The target is the N-terminal Rossmann domain of chloroplastic ketol-acid reductoisomerase (KARI) from rice.

Target sequence: VRGGRNLFPLLPEAFKGIKQIGVIGWGSQGPAQAQNLRDSLAEAKSDIVVKIGLRKGSKSFDEARAAGFTEESGTLGDIWETVSGSDLVLLLISDAAQADNYEKIFSHMKPNSILGLSHGFLLGHLQSAGLDFPKNISVIAVCPKGMGPSVRRLYVQGKEINGAGINSSFAVHQDVDGRATDVALGWSVALGSPFTFAT

Starting nanobody, numbered sequentially along the chain: QVQLVQSGGGLVQAGGSLRLSCAASVRSFIYLDLGWYRQAPGKQRELVADIKHDGSTKYADSGKGRFTISRDNAKNTVYLQMNRLKPEDTAVYYCHARNVILPSEEAWGQGTQVTVSS

Co-folded model of the target and the binder:
């Protein structure tokens, strides 16, 4: 099988230099991606932390806790501390929230960290305004070809059925240190994608 | 786009050694399964050795015990160390790469002549 669980042992090398992955948001994609990443990293015997970042007062804190992401374990916190602490930041908030908050998100990102997007909204938004991403971060996209609940359901099914899982597409917009493709493909593998396609 | 550029090869006396190198120009090397093949005049191209993305190796019987495949992920390079060479090892040697998660990314190197004189 191309892609999927047989490639999980590559995740430590694919994610070299990443100690924390921040999953920002708990909407349609956040729950599936966070749980898939956590499970795949655990199977790979990686100590990389998957941490959920949510707005203060968000009702989604209870849902994230129910899925096992907690403040006490260092896997749940507010957006800003999560972005500041992460080497890979997966921006899974709504398009409107991205448009409203991208400047603050960029200002909290560590130099040489990686921004991950699951569709092209923010790139298009910045381009239409004559703007671009900060030059000191990498920018990648991995787009699962299905709705969030299906991304989780098919991942779980992939433990038993060869070829199960949602395929993904990927792109690299900006690569500051040569890691961007390795990380994008690692993200796709960790989501349970049996195949990945360049866009 | 995977591009493979081979180096090494040439003329060597029986019993000698050569190391073949294949440098990859690729978006991501760690996801490649890599191999060396050879083709003697009038014969079909045959596997000599492969090394998978997880580091596991396989060798054809003709070179087992004499040939060693290795990879250096930091240099995007795969090697074939050939020891105790025999005249029947004379062939054009090709490196091959296939990406295990990007199904359309596959390439062959340009080939290098290895000639073993008796």
């Amino acid at each position: 099988v191309r892609g999927g669980r047989n490639l999980f042992p590559l995740l430590p090398e694919a994610f070299k230099g990443i100690k924390q992955i921040g999953v920002i948001g708990w909407g349609s994609q956040g729950p599936a991606q966070a749980q898939n990443l956590r499970d795949s990293l655990a199977e790979a015997k990686s100590d990389i932390v998957v941490k959920i970042g949510l707005r203060k007062g968000s009702k989604s804190f209870d849902e994230a806790r129910a899925a096992g992401f907690t403040e006490e374990s260092g896997t749940l916190g507010d957006i800003w501390e999560t972005v500041s602490g992460s080497d890979l930041v997966l921006l899974l908030i709504s398009d409107a929230a991205q448009a409203d908050n991208y400047e603050k998100i960029f200002s909290h990102m560590k130099p040489n960290s990686i921004l991950g997007l699951s569709h092209g909204f923010l790139l298009g938004h910045l381009q239409s305004a004559g703007l671009d991403f900060p030059k000191n971060i990498s920018v990648i996209a991995v787009c699962p070809k299905g709705m969030g609940p299906s991304v989780r359901r098919l991942y779980v099914q992939g433990k038993e059925i060869n070829g199960a899982g949602i395929n993904s597409s990927f792109a690299v917009h900006q690569d500051v240190d040569g890691r961007a493709t390795d990380v994008a493909l690692g993200w796709s593998v960790a989501l349970g994608s049996p195949f990945t396609f360049a866009t | 786009q995977v591009q493979l550029v081979q180096s090494g090869g040439g003329l060597v006396q029986a019993g000698g050694s050569l190391r073949l190198s294949c440098a990859a120009s690729v978006r991501s090397f760690i996801y490649l399964d890599l191999g060396w093949y050879r083709q003697a005049p009038g014969k079909q191209r045959e596997l000599v050795a492969d090394i998978k993305h997880d580091g596991s190796t396989k060798y054809a019987d003709s070179g087992k015990g004499r040939f060693t495949i290795s990879r250096d992920n930091a240099k995007n390079t795969v090697y074939l160390q050939m020891n105790r060479l025999k005249p029947e090892d004379t062939a054009v040697y090709y490196c091959h790469a296939r990406n295990v998660i990007l199904p359309s990314e596959e390439a062959w190197g340009q080939g290098t002549q290895v000639t073993v004189s008796s």

All structures and binding effects here are computer predictions, not measurements.

The first mutant is S28→P + R98→I. The binder's S28, in CDR1, touches the target's T181 and hydrogen-bonds to its D182, while R98, in CDR3, sits near the like charge of target R2. After these mutations, the binder is predicted to hold on far more loosely than the starting design, our reference, and has no reliable pose. Losing the serine's hydrogen bond may outweigh any relief of repulsion, but the two effects can't be separated.

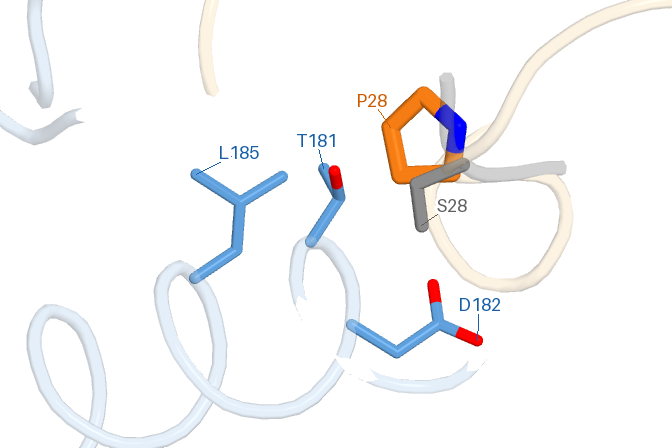
S28→P beside T181, D182 and L185, with the old side chain in gray, the new one in orange and target residues in blue. These views use one predicted model apiece and draw its polar contacts as dashes; some don't hold up in repeat predictions, and the text doesn't count them.

Next comes Y31→Q + P103→Y. Y31, in CDR1, lies against target L10 and L185 and hydrogen-bonds to the backbone of D182 and G186. P103, in CDR3, rests on target F195 and F197. The modelled complex is likely much looser than the reference, with no dependable placement of the binder. Glutamine may be a poor substitute for a ring between leucines, though either mutation could be responsible.

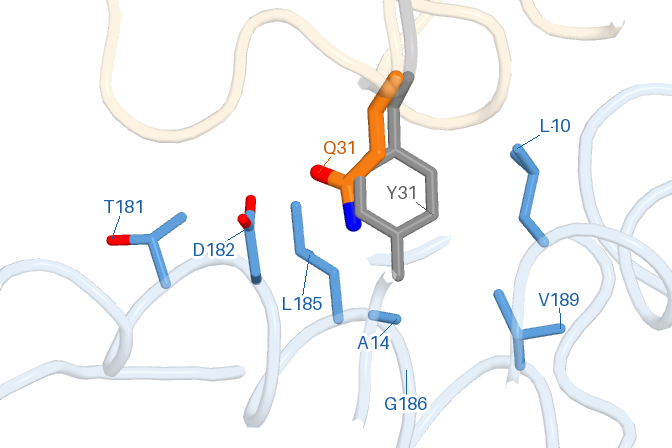
Y31→Q laid onto the reference pose, near target L10, D182, L185 and G186.

I101→N changes a CDR3 residue that nestles among target L7, L185, V189, F195 and T196 and makes a backbone-to-backbone hydrogen bond with T196. Relative to the reference, it greatly weakens the predicted association, leaving the pose uncertain. Asparagine is not far from isoleucine in size, but its amide would probably find few partners in such a greasy pocket.

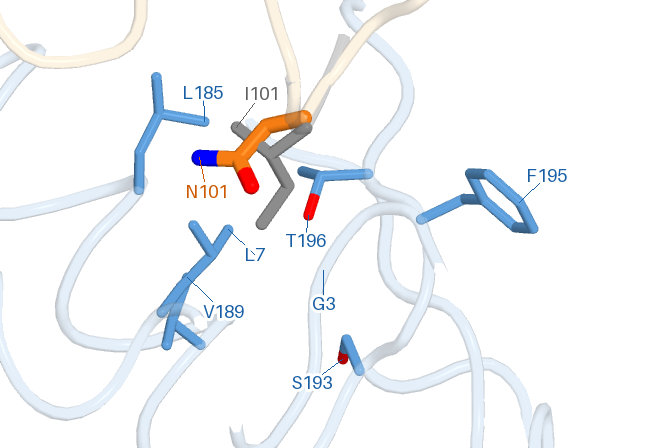
I101→N laid onto the reference pose, among target L7, L185, V189, F195 and T196.

Y31→H + I101→T alters both the ring beside target L10 and L185 and the isoleucine in that pocket. Judged against the reference, the pair confers sharply diminished predicted binding, and no convincing pose emerges. Both replacements are smaller and more polar, so either could leave hydrophobic surface poorly covered.

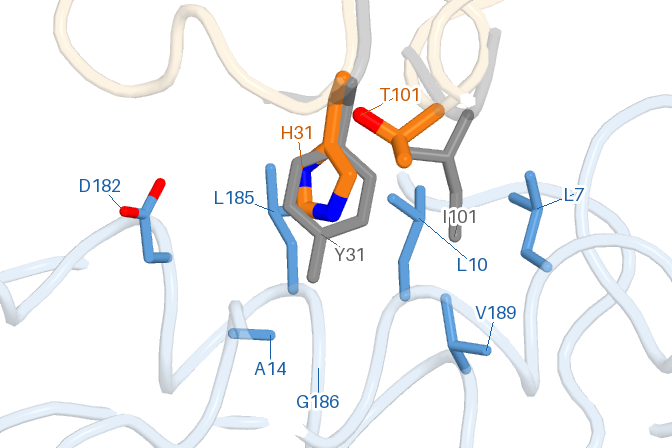
Y31→H + I101→T laid onto the reference pose, with target L7, L10, L185 and V189.

I30→K + I101→G pairs the pocket position with CDR1's I30, which touches target E13, A14 and D182. This binder is expected to underperform the reference badly, and it can't be placed with confidence. Lysine might suit the two acidic neighbors, but glycine would empty the pocket, which could mask any benefit.

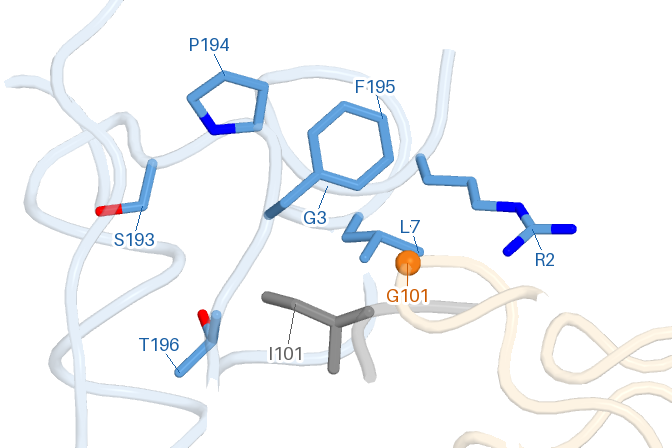
I101→G laid onto the reference pose, near target L7, F195 and T196.

S28→T adds a methyl group to the serine that meets target T181 and D182. With it, the modelled complex seems far more loosely bound, and its geometry is in doubt. Threonine keeps a hydroxyl, so that group alone is apparently not enough. The branch may crowd the site or disturb the loop.

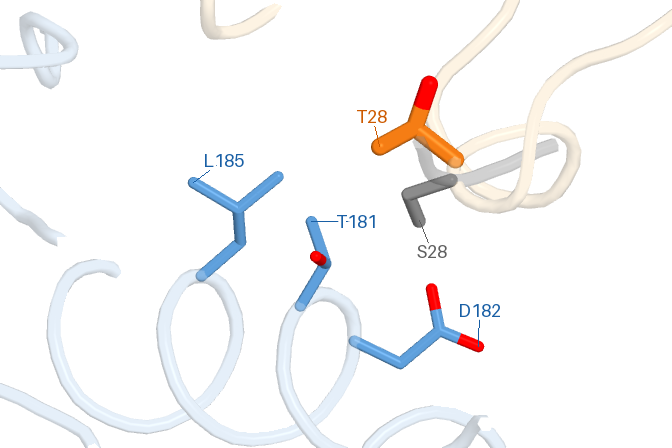
S28→T beside target T181, D182 and L185.

I101→Y puts an aromatic ring where isoleucine meets target L7, L185 and V189. The binder is predicted to grip much more loosely than the reference, without settling into a credible pose. The pocket is probably too small for tyrosine, and a poor home for its hydroxyl.

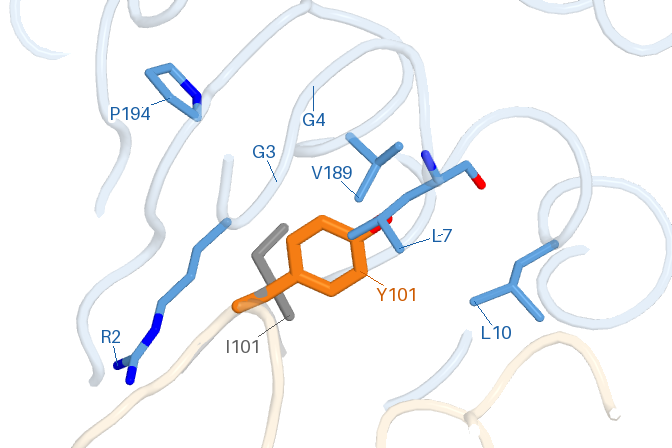
I101→Y laid onto the reference pose, near target L7, L10, V189 and P194.

Y31→F keeps the ring against target L10 and L185 but removes the hydroxyl, and with it the means of bonding to the backbone of D182 and G186. The computed complex is likely tighter than the reference. F31 retains both leucines and also reaches target A14 and V189. A fully nonpolar ring seems to sit better between these helices, and the hydrogen bonds may never have repaid the cost of burying a hydroxyl. This mutant becomes the reference.

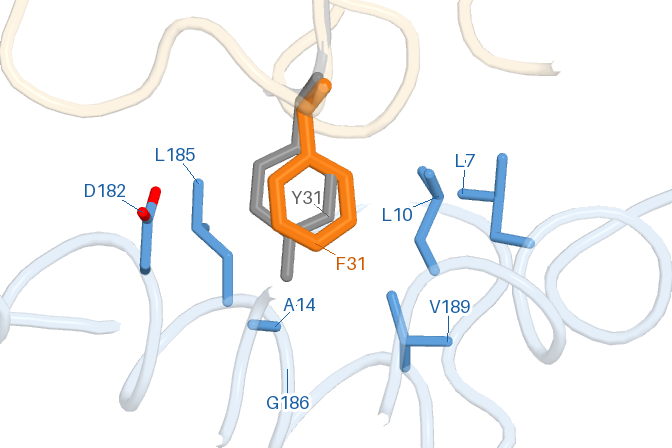
Y31→F among target L10, A14, L185, G186 and V189.

F31→I + I101→L changes two neighbors at the interface, both in contact with target L185 and V189. Relative to the reference, it weakens the predicted association severely and yields no trustworthy pose. Both sites remain hydrophobic, which suggests that shape matters at one or both.

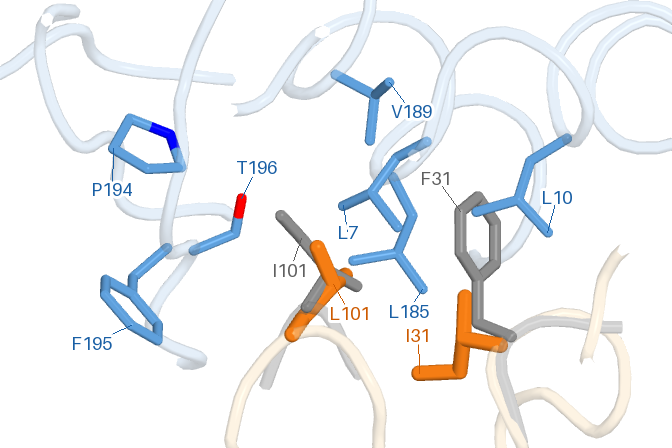
F31→I + I101→L with target L7, L10, L185, V189 and F195.

R27→L replaces a CDR1 arginine that leans on target T181. Judged against the reference, it confers no real change in predicted binding. Leucine makes the same contact, so the charge seems dispensable here. The reference keeps R27.

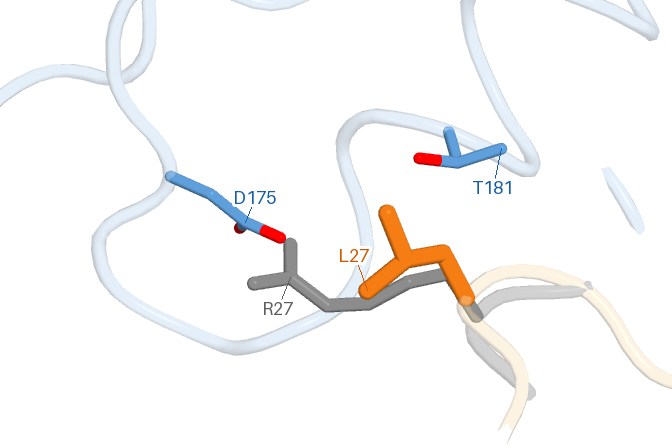
R27→L near target D175 and T181.

In H53→F + S104→G, the CDR2 histidine touches target L7 and L10, while the CDR3 serine has no consistent contact. This binder is predicted to outbind the reference. F53 keeps both leucines and adds target N6, and G104 still makes no steady contact. A less polar ring plausibly suits the leucines, although glycine could also help by letting the loop relax. Both mutations are carried forward.

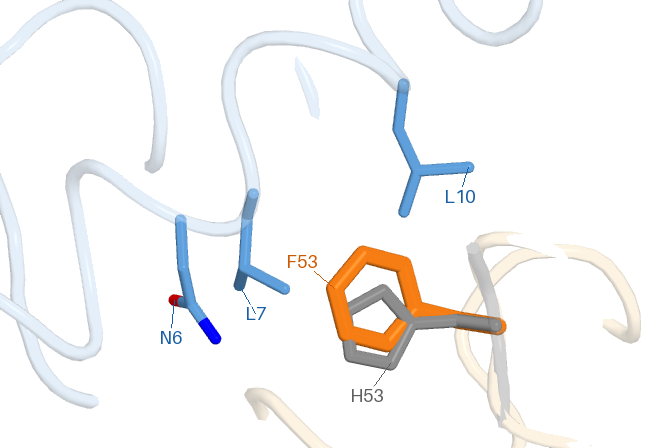
H53→F beside target N6, L7 and L10.

L102→I moves the branch point of a CDR3 side chain that touches target F170, L185 and T196. With it, the modelled complex seems more tightly bound. I102 stays against F170 and L185 but drops T196, so the contacts don't explain the gain. Branching close to the backbone favors an extended chain, which might help beside the target's strand. I102 joins the reference.

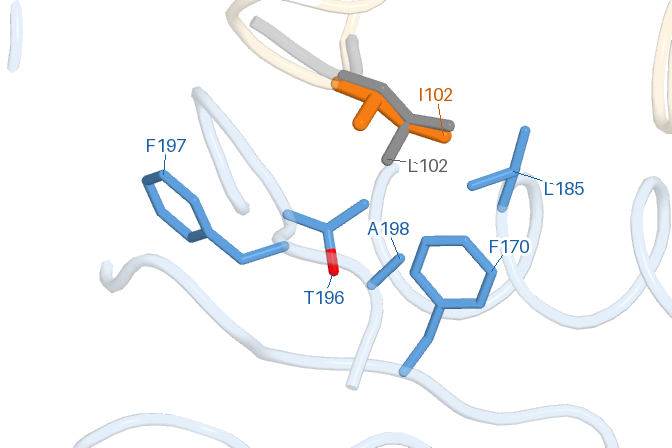
L102→I with target F170, L185 and T196.

P103→Y, now on its own, replaces the proline resting on target F195 and F197. The binder is predicted to hold on about as tightly as the reference. Y103 keeps both phenylalanines and gains a backbone hydrogen bond with target T196, but the binder's F53 loses N6 and its I101 no longer packs against T196. These changes may cancel, and P103 stays. The result also casts suspicion on Y31→Q in the earlier pairing, though the background differs.

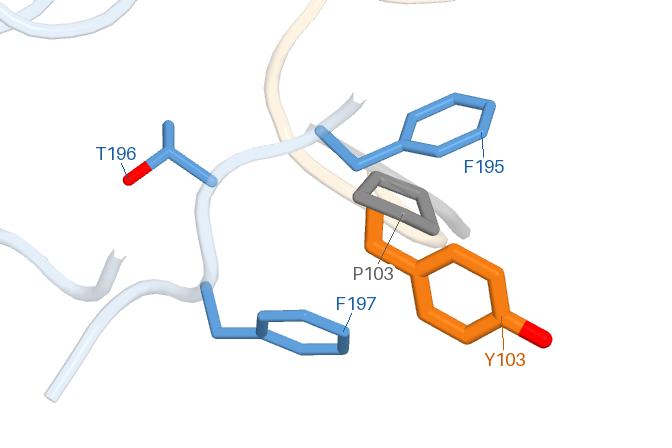
P103→Y beside target F195, T196 and F197.

I101→V + I102→F shrinks the pocket residue and enlarges its neighbor, which lies against target F170 and L185. The computed complex is likely far looser than the reference. V101 keeps T196 and the backbone bond but loses target L7, L185, V189 and F195, and the binder's F31 loses V189 too. F102 keeps its position's contacts and adds T196. Valine may be too short for the pocket, or the new ring may lever the loop away.

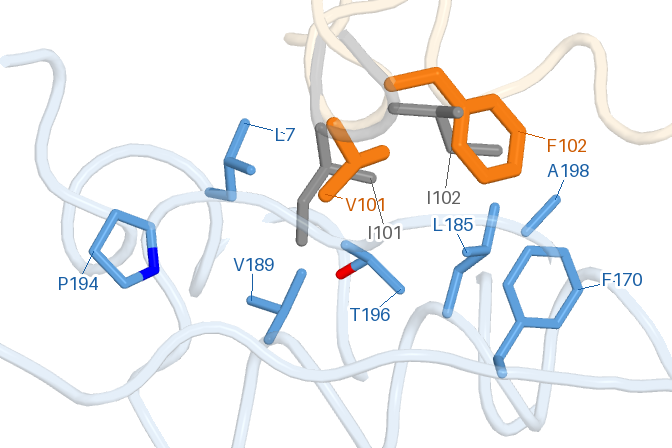
I101→V + I102→F with target L7, F170, L185, V189 and T196.

S28→Y puts a large ring in place of the serine bonded to target D182. Relative to the reference, it markedly weakens the predicted association. Y28 touches target T181 and L185, but the hydrogen bond is gone. Nearby, the binder's R27 shifts from target T181 to G178, I30 loses D182 and F31 loses V189. The extra bulk appears to push CDR1 out of position.

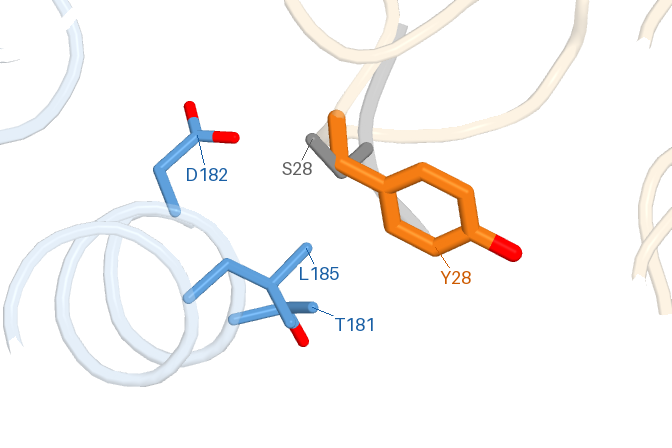
S28→Y beside target T181, D182 and L185.

F31→L swaps the ring among target L10, A14, L185 and V189 for an aliphatic side chain. Judged against the reference, it confers greatly diminished predicted binding, with no reliable pose. Since tyrosine is tolerated here and leucine is not, the site probably needs the reach and flat face of a ring.

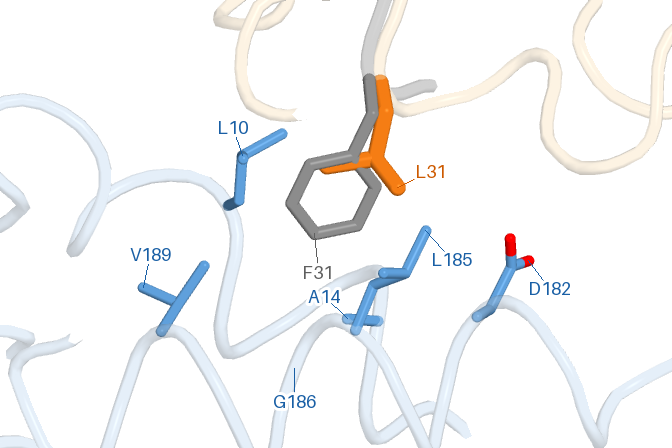
F31→L among target L10, A14, L185 and V189.

S28→Y + F53→Q changes both the serine at target D182 and the ring against target N6, L7 and L10. This binder is expected to fall far short of the reference. Q53 keeps only L7. Y28 again meets T181 and L185, and the binder's R27, I30 and F31 lose the same contacts as before, although I30 picks up target L10. S28→Y is very damaging alone, so glutamine's share is unclear.

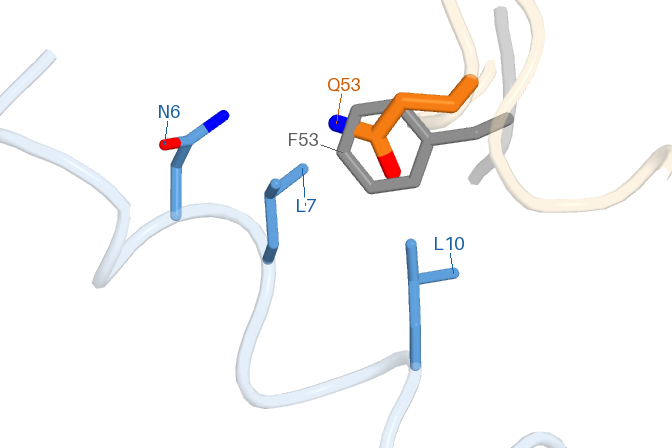
F53→Q near target N6, L7 and L10.

F53→W enlarges that same ring beside target N6, L7 and L10. With it, the modelled complex seems just as tightly bound as the reference. W53 adds target P9, and the binder's I30 gains L10. There appears to be room for a bigger ring but little reward, so F53 stays.

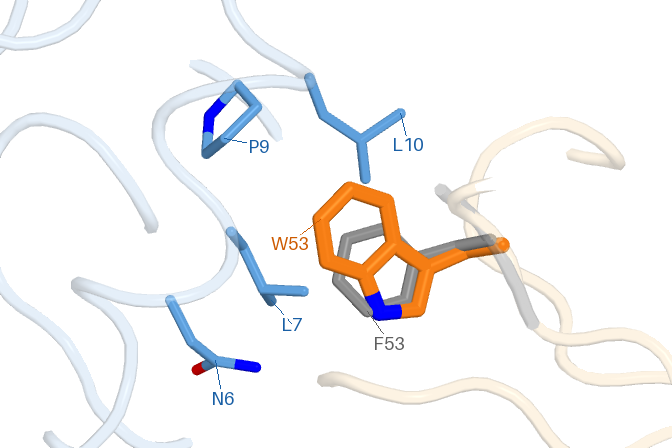
F53→W beside target N6, L7, P9 and L10.

The best design overall carries Y31→F + H53→F + L102→I + S104→G. It is predicted to bind far better than the starting nanobody, with a confidently modelled interface.

Final sequence: QVQLVQSGGGLVQAGGSLRLSCAASVRSFIFLDLGWYRQAPGKQRELVADIKFDGSTKYADSGKGRFTISRDNAKNTVYLQMNRLKPEDTAVYYCHARNVIIPGEEAWGQGTQVTVSS

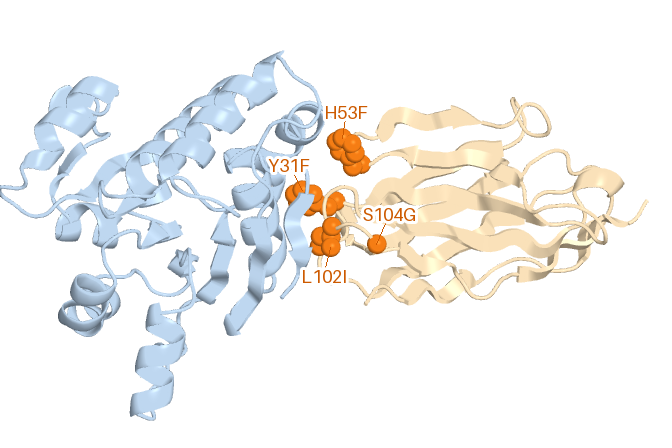
The final complex, with the target in pale blue, the binder in pale orange and side chains that differ from the start as orange spheres.

For this target, the predictions favor closely fitted hydrophobic side chains on the helical patch formed by L7, L10, A14, L185 and V189 and on the neighboring strands. The core of the binder's interface is phenylalanine at 31 and isoleucine at 101, whose backbone pairs with target T196. Around that core, they favor isoleucine at 102 against target F170 and L185, a phenylalanine or tryptophan ring at 53 over target L7 and L10 (supported alongside G104), and a small serine at 28 to hydrogen-bond with target D182. Positions 27 and 103 look more forgiving, accepting leucine and tyrosine respectively.

The changes they disfavor are extra bulk at 28, loss of the ring at 31, and polar or oversized residues at 101, where no mutant lacking isoleucine fared well. Added contacts alone are a poor guide here, and fit at these few positions appears to matter more.